Mutating an antibody Fv against aspartate carbamoyltransferase

The target is the aspartate carbamoyltransferase catalytic chain from Burkholderiaceae, possibly just one domain of it: MASNMKLFRATQQTLLREAMSQLEMTREEFAARLSVSRRTLDKWLLPSESSDFRALPEMGRAYIQEILTWHSVDSSASNR

Starting Fv, numbered sequentially along each chain: VH: EVQLQQSGPGLVKPSQTLSLTCAISGDSITNFDYSWNWIRQSPSRGLEWLGRTEYDFFPNNDYAVSVKSRITINPDTSKNQFSLQLNSVTPEDTAVYYCARTDYDSDSDYYSEHLAVWGQGTMVTVSS VL: QAVVTQPASVSGSPGQSITISCTGTSSDVRYLDYVSWYQQHPGKAPKLIIYEVSKRPSGISYRFSGSKSGNTASLTISGLQAEDEANYYCSSGRFKLSFGGGTKVTVL

The two are predicted to dock like this:
């Protein structure tokens, strides 16, 4: 299954916002999908210069990219 | 009705470690909606937020800059409690210590910390 | 980390309205978008009465209201009652909290 190559080079904030948009999820729904608190998601969305900024771990980025990959495959199948 | 019950010694010698525990009833430390905080209050410093822990796939602890080199907050999911350890205490660490849980407004577009449920407080004196 | 200041004391007569200020000392006023207010009676833990500037938790009297203008957040207590005599603390910051020095409210 190929990853979404356009998002591979995105900032973490762009990746997160795009993921929520593609999955049609609120922040609350997306945080639950990732098994993280709303606090963690909100800190990931902050500008990187914020004192509350939290870097998205590599495993978290990979997980989100995998979710988006399977969503793309599933959406194509559902459009039958 | 969530309740927070604190325990721990009220007297600690200088240079030692202050250790307190907060037991949770009526809620679970594994609830993603909440964070679990320690605060202290003294006449000289007033109310000071010390730090927090939370249940999360990517655990986050936040600590106040003033204590971050000396503080550890640990959850214990099996006992449904969380602890405070403050190393290398001095008489300036004498205070009433509180544990507290946030409240969550699920309708808010933005999250912020606000401390809705408090423990009873533990007076800790640091003295020789 | 935002630092806020409060007056040391405020007094009023029963039935009056009083206002307690919480003034930021930082140039970034956005830290005041998350102001909370706590009431503390002697010997008791603080109690949350206002969060996110103006929201009241369930069970908090309508007599308590909060607002913000510029670099100052305010707590207003209307219909002042004897039980309102307590210390009041504001807090600022979204994730790392900073408390004001507290304001003693005296009911005359």
């Amino acid at each position: 299954m190929a990853s979404n190559m356009k998002l591979f080079r995105a900032t973490q904030q762009t990746l997160l916002r795009e993921a929520m948009s593609q999955l049609e999820m609120t922040r609350e729904e997306f945080a639950a999908r990732l098994s993280v608190s709303r606090r963690t998601l909100d800190k990931w969305l902050l500008p990187s210069e914020s004192s509350d900024f939290r870097a998205l771990p590599e495993m978290g980025r990979a997980y989100i990219q995998e979710i988006l990959t399977w969503h793309s495959v599933d959406s194509s199948a559902s459009n039958r | 009705e969530v309740q927070l019950q604190q325990s721990g010694p009220g007297l600690v010698k200088p240079s030692q470690t202050l250790s307190l525990t907060c037991a949770i009833s009526g809620d679970s430390i594994t609830n993603f909606d909440y964070s679990w905080n320690w605060i202290r209050q003294s006449p000289s410093r007033g109310l000071e937020w010390l730090g927090r822990t939370e249940y999360d796939f990517f655990p986050n602890n936040d600590y106040a800059v003033s204590v971050k080199s000396r503080i550890t907050i640990n959850p214990d999911t099996s006992k449904n409690q969380f602890s405070l350890q403050l190393n290398s205490v001095t008489p300036e660490d004498t205070a009433v210590y509180y544990c507290a849980r946030t409240d969550y407004d699920s309708d808010s577009d933005y999250y912020s910390e606000h401390l809705a449920v408090w423990g009873q407080g533990t007076m800790v004196t640091v003295s020789s | 980390q935002a630092v806020v200041t409060q007056p040391a004391s405020v007094s009023g007569s029963p039935g009056q309205s009083i206002t307690i200020s919480c003034t930021g000392t930082s140039s970034d006023v956005r830290y005041l978008d998350y102001v909370s207010w706590y009431q503390q009676h002697p010997g008791k833990a603080p109690k949350l009465i206002i969060y996110e500037v103006s929201k009241r938790p369930s069970g908090i009297s309508y007599r308590f209201s909060g607002s913000k203008s510029g670099n100052t957040a305010s707590l207003t207590i209307s219909g002042l009652q004897a039980e309102d005599e307590a210390n009041y603390y504001c807090s600022s910051g979204r994730f790392k909290l900073s408390f004001g020095g507290g304001t003693k409210v005296t009911v005359l």

All structures and binding effects here were computed, and none was measured.

1. Heavy E54H + light F95Y changed two contact residues. Heavy Glu54 hydrogen-bonded to target Ser37 and Thr40 and formed a salt bridge with Arg39, while light Phe95 lay against target Arg39, Lys43 and Asp52. The pair was expected to weaken binding relative to the starting design, the first reference. No reliable pose emerged. Losing an acid beside arginine may have hurt, but the two mutations could not be separated.

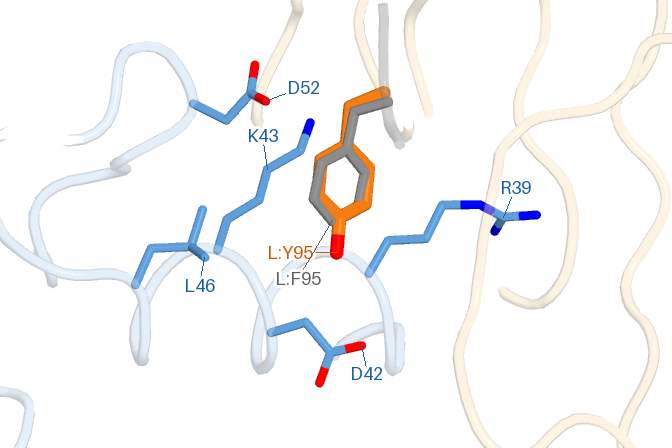
Light F95Y near target Arg39, Lys43 and Asp52, with the old side chain gray, the new one orange and target residues blue. These views use one predicted model apiece and draw its polar contacts as dashes; the discussion ignores those that don't recur across predictions.

2. Light R94H replaced an arginine that paired with target Asp42 but also sat near the positive Arg27. Predicted binding decreased, and the placement of the Fv became uncertain. Histidine is shorter and mostly neutral, so it probably could not keep the salt bridge.

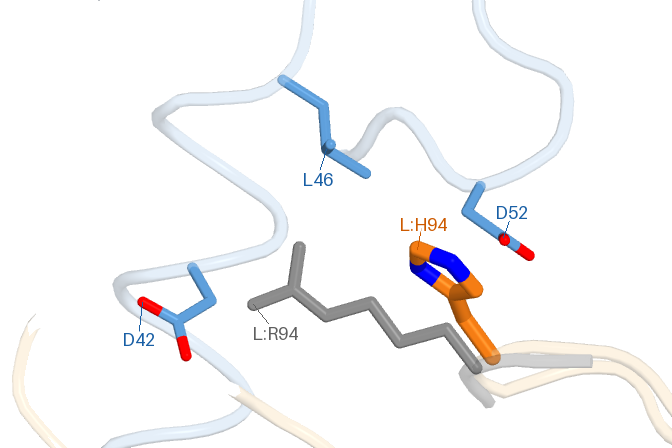
Light R94H with target Asp42, Leu46 and Asp52.

3. Heavy S35R enlarged a small CDR-H1 residue touching target Arg39. The predicted advantage went to the reference, and the variant had no dependable pose. A long, positive side chain beside another arginine likely brought both crowding and repulsion.

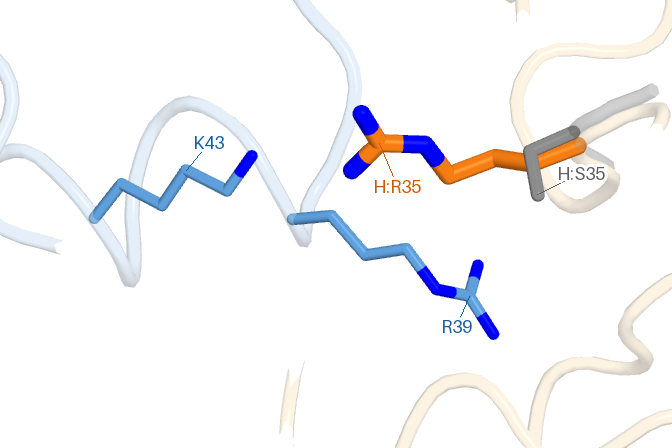
Heavy S35R with target Arg39 and Lys43.

4. Heavy Y110G removed a CDR-H3 ring resting on target Arg27. The variant roughly tied on predicted affinity, so the reference stayed. Glycine made no lasting contact, while heavy Phe58 gained a backbone hydrogen bond to target Arg54 and heavy Asp62 lost its salt bridge there. The ring seemed dispensable.

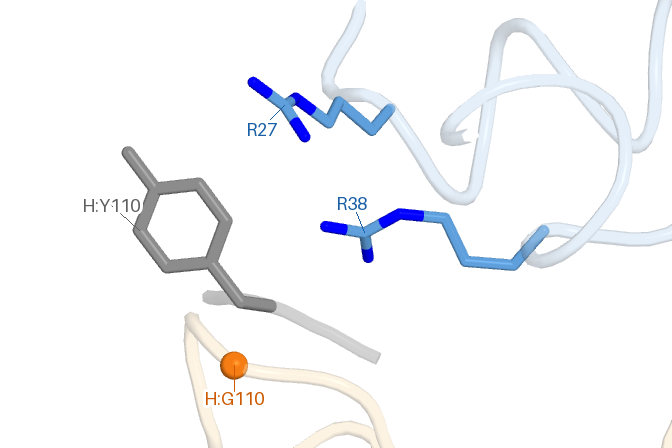
Heavy Y110G with target Arg27 and Arg38.

5. Light F95K put a charge in place of the CDR-L3 ring lying against target Arg39, Lys43 and Asp52. The predicted effect on binding was negative, with no trustworthy pose. Lysine might have paired with Asp52, but it gave up the flat ring and faced two positive neighbors.

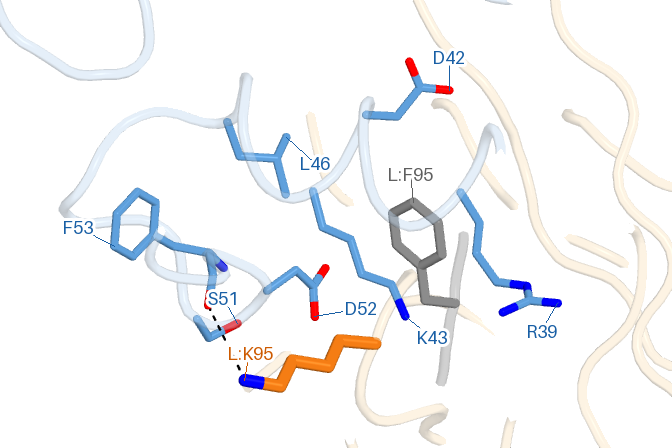
Light F95K with target Arg39, Lys43 and Asp52.

6. Heavy D109N neutralized a CDR-H3 residue whose backbone hydrogen-bonded to target Arg38. Put simply, the Fv was predicted to stick about as before, and the reference was kept. The bond survived, as one might expect when the side chain is not involved, although heavy Asp62 again lost its salt bridge to target Arg54.

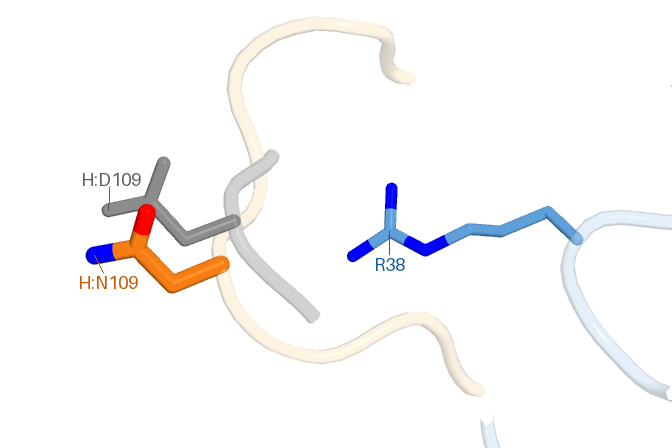
Heavy D109N with target Arg38.

7. Light F95L swapped the ring against target Arg39, Lys43 and Asp52 for an aliphatic side chain. This was expected to weaken binding, and no convincing pose was found. Together with the lysine result, it suggested that the site needs phenylalanine's broad, flat shape, which hydrophobicity alone could not replace.

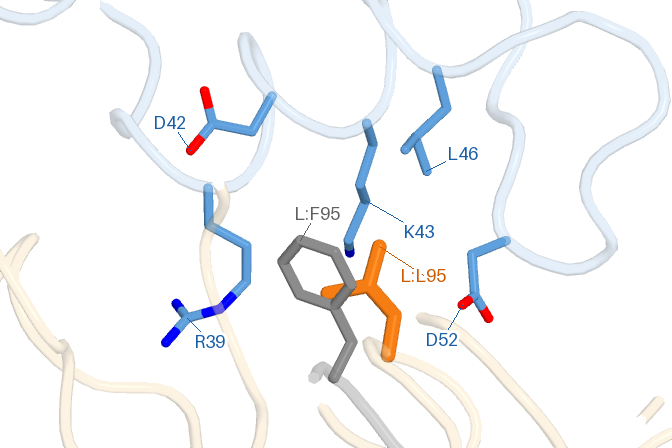
Light F95L with target Arg39, Lys43 and Asp52.

8. Heavy F57W enlarged a CDR-H2 residue that touched target Ser35 and shared a backbone hydrogen bond with it. Predicted binding increased, and this became the reference. Tryptophan hydrogen-bonded to the backbone of target Leu34 and reached Val36, Trp44, Gly60 and Tyr63, while heavy Phe58 lost Val36, Trp44 and Pro57. Covering this largely nonpolar patch plausibly helped, though partly at the neighbor's expense.

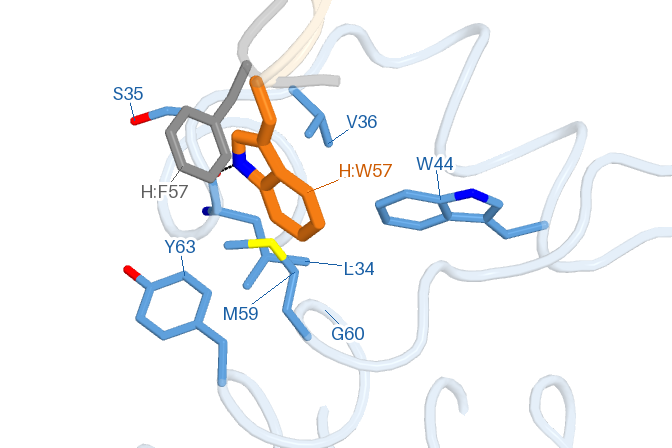
Heavy F57W with target Leu34, Val36, Trp44, Gly60 and Tyr63.

9. Heavy E113D shortened a CDR-H3 acid that formed a salt bridge with target Arg39. The predicted comparison was about even, leaving the reference unchanged. Aspartate only grazed Arg39, and light Lys96 lost its salt bridge to target Asp52. Keeping a negative charge nearby may have been enough here.

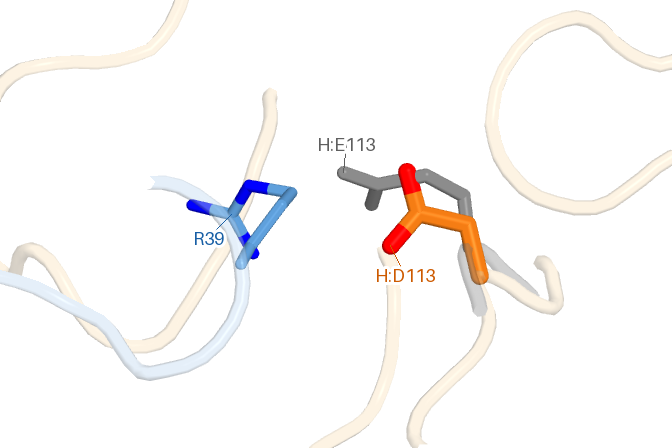
Heavy E113D with target Arg39.

10. Heavy Y55L changed a CDR-H2 residue with no consistent target contact. The variant won on predicted affinity and became the reference. Leucine made no steady contact either. Heavy Tyr110 regained target Arg27, and heavy Tyr111 lost a hydrogen bond to target Arg39. These shifts did not explain the gain, which may have come from loop shape.

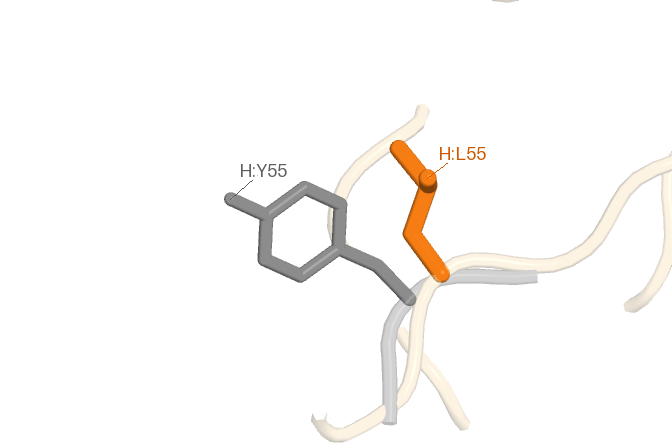
Heavy Y55L, with no target residue close enough to be drawn.

11. Heavy N60H replaced a CDR-H2 asparagine lying against target Arg54. The modelled effect on binding was negative. Histidine kept that contact and heavy Tyr111 recovered its hydrogen bond to target Arg39, but heavy Asp56 lost a salt bridge to the same arginine. The contacts gave no clear cause.

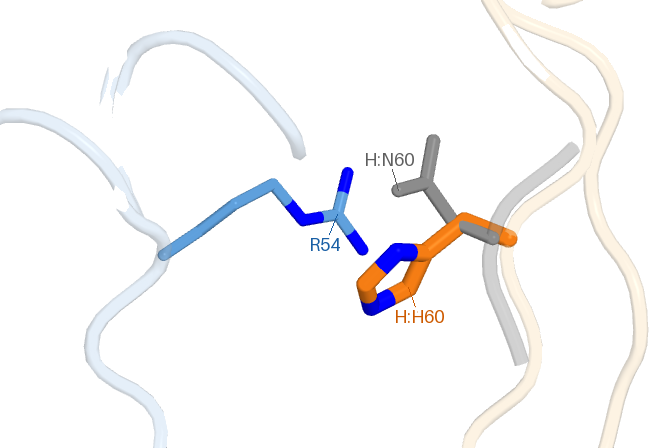
Heavy N60H with target Arg54.

12. Heavy E113D came up again, now in a reference where Glu113 only brushed target Arg39. This time the Fv was predicted to stick less tightly. Aspartate stayed marginal, and despite gains elsewhere, heavy Asp56 lost contacts with target Ser37 and Arg39, and heavy Tyr104 with target Arg38. Tolerance for the shorter acid apparently depended on the background.

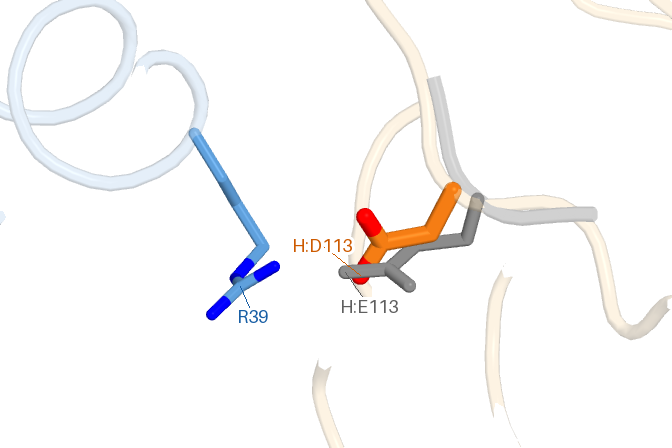
Heavy E113D with target Arg39.

13. Heavy E113N removed the charge from that same glutamate at the edge of target Arg39. It was expected to weaken binding greatly, and no reliable pose remained. Asparagine fared much worse than the similarly sized aspartate, suggesting that the negative charge mattered even without close contact.

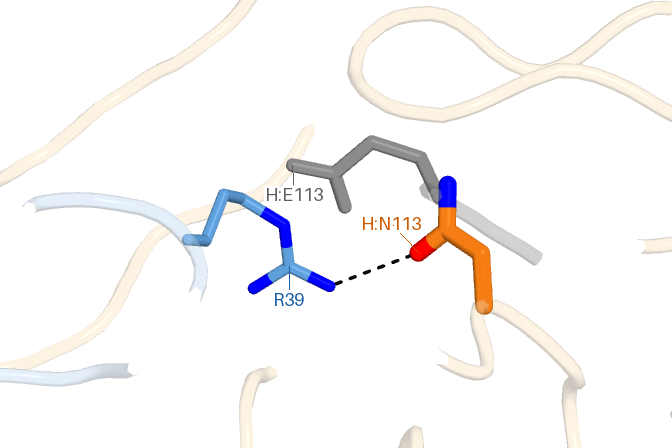
Heavy E113N with target Arg39.

14. Heavy N60H + T102S combined a mutation at the asparagine touching target Arg54 with one at a CDR-H3 threonine that had no stable contact. Predicted binding increased, giving a new reference. His60 stayed on Arg54, and Ser102 just reached target Arg39. Heavy Tyr104 lost its hydrogen bond to target Glu28 but settled against Arg39 and Asp42, hydrogen-bonding to the latter. Since N60H alone had lost to the same reference, T102S made the difference, perhaps by letting the loop shift. It was never tested without His60.

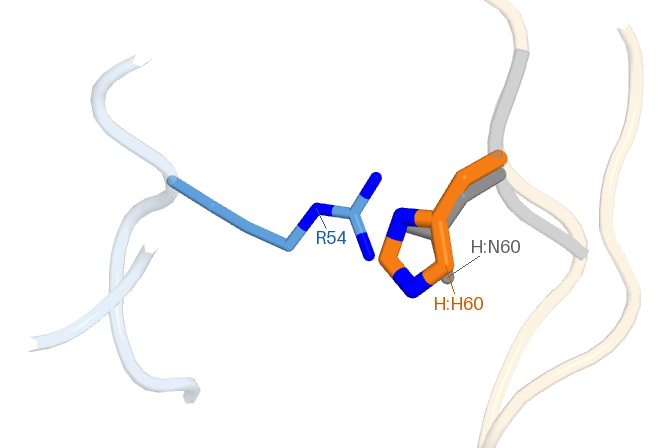
Heavy N60H with target Arg54.

15. Heavy Y111S removed a CDR-H3 ring that lay on target Arg38 and hydrogen-bonded to both Arg38 and Glu28. The prediction was roughly a tie, so the reference stood. Serine hardly reached Arg38, but heavy Ser106 picked up hydrogen bonds to both target residues, which may have compensated.

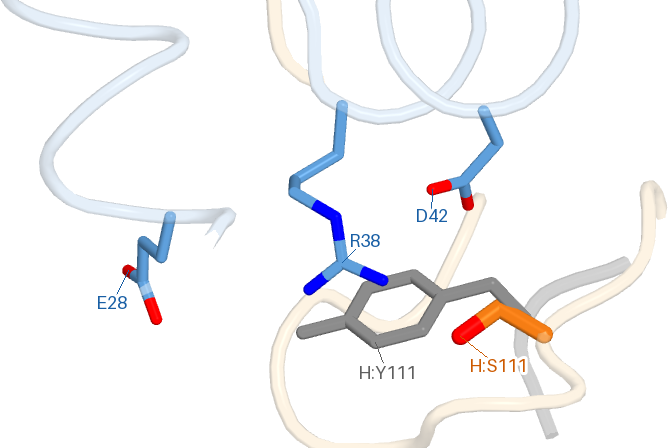
Heavy Y111S with target Glu28, Arg38 and Asp42.

16. Light K96Y replaced a CDR-L3 lysine that paired with target Asp52 and hydrogen-bonded to the backbone of Ser51. The variant lost heavily on predicted affinity and had no dependable pose. A bulky, neutral ring cannot form that salt bridge, which was the likely problem.

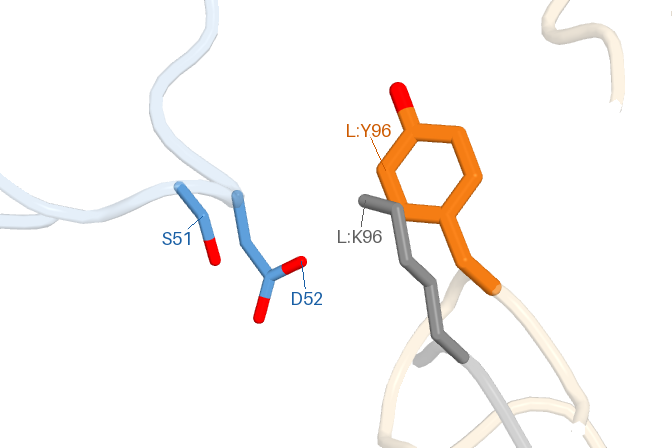
Light K96Y with target Ser51 and Asp52.

17. Heavy W57L shrank the tryptophan, which by now covered target Leu34, Val36, Trp44, Gly60 and Tyr63 and hydrogen-bonded to the backbones of Leu34 and Ser35. The predicted effect on binding was positive, and this became the reference. Leucine restored the backbone-to-backbone bond with Ser35 and touched Ser35 and Tyr63, while heavy Phe58 regained target Val36. Leucine perhaps reached Tyr63, as the original phenylalanine had not, without displacing its neighbor as tryptophan had.

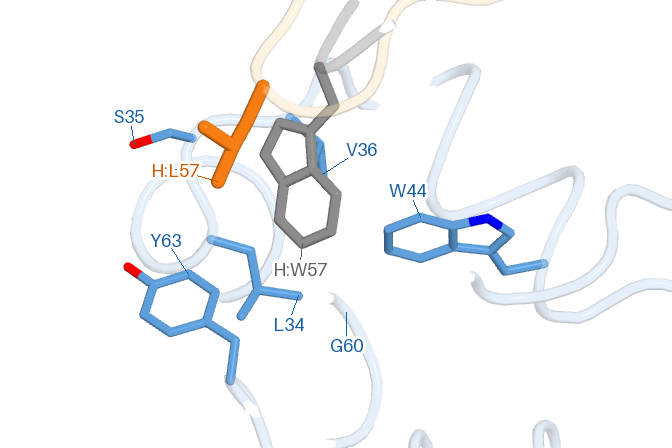
Heavy W57L with target Ser35, Val36, Trp44 and Tyr63.

18. Heavy L57I + F58L altered both neighbors. Leu57 touched target Ser35 and Tyr63, while Phe58 covered target Val36, Trp44, Pro57, Met59 and Gly60. The Fv was predicted to stick far less tightly, so the reference stayed. Ile57 kept only its packing against Ser35 and Leu58 only Pro57, and heavy Asp33 and Tyr34 lost backbone bonds to target Arg39. Uncovering the nonpolar patch probably hurt, though neither mutation was tested alone.

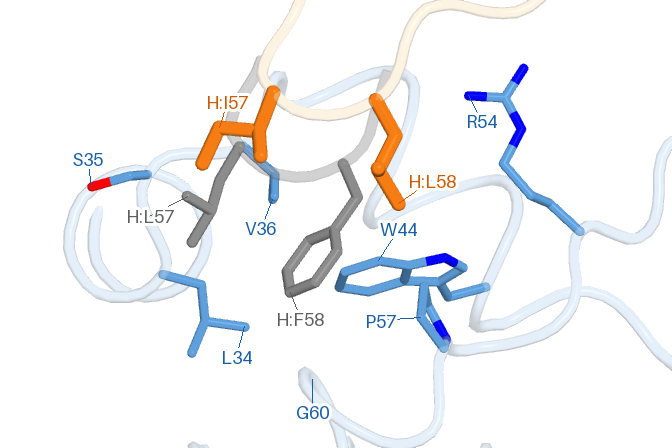
Heavy L57I + F58L with target Ser35, Val36, Trp44 and Pro57.

Design 17 was the best overall, carrying heavy Y55L + F57L + N60H + T102S with the light chain unchanged. It had a confidently modelled interface and was predicted to bind far better than the start.

Final sequence: VH: EVQLQQSGPGLVKPSQTLSLTCAISGDSITNFDYSWNWIRQSPSRGLEWLGRTELDLFPHNDYAVSVKSRITINPDTSKNQFSLQLNSVTPEDTAVYYCARSDYDSDSDYYSEHLAVWGQGTMVTVSS VL: QAVVTQPASVSGSPGQSITISCTGTSSDVRYLDYVSWYQQHPGKAPKLIIYEVSKRPSGISYRFSGSKSGNTASLTISGLQAEDEANYYCSSGRFKLSFGGGTKVTVL

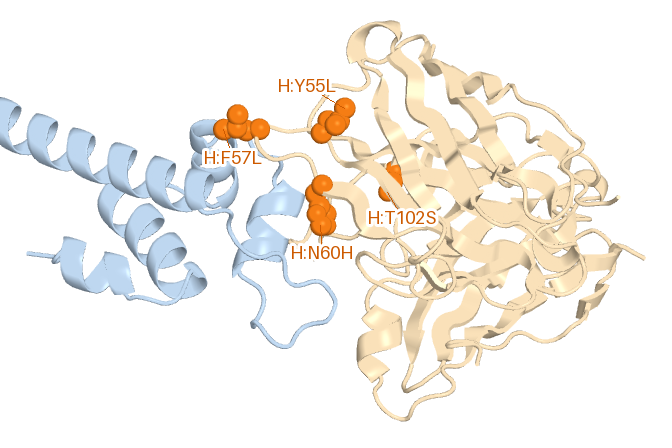
The final complex, with the target pale blue, the binder pale orange and side chains that differ from the start as orange spheres.

For this target, the predictions favor surrounding its Arg39 with heavy-chain partners: backbone hydrogen bonds from residues 32 to 34, packing from Tyr104, and acids at 54 and 113, preferably glutamate at 113. Heavy Asp56 supplies hydrogen bonds to target Ser37 and Thr40. The target's nonpolar patch around Val36, Trp44 and Tyr63 appears best served by leucine at heavy 57 beside phenylalanine at 58. Leucine at heavy 55 and the His60/Ser102 pair are also favored, probably for indirect reasons.

On the light chain, the predictions favor Arg94 and Lys96 opposite target Asp42 and Asp52, with Phe95 between them. They argue against neutralizing those two charges or heavy 113, removing the light 95 ring, putting arginine at heavy 35, or combining isoleucine and leucine at heavy 57 and 58. Heavy 109, 110 and 111 each tolerated the one substitution tried and look like the most forgiving positions.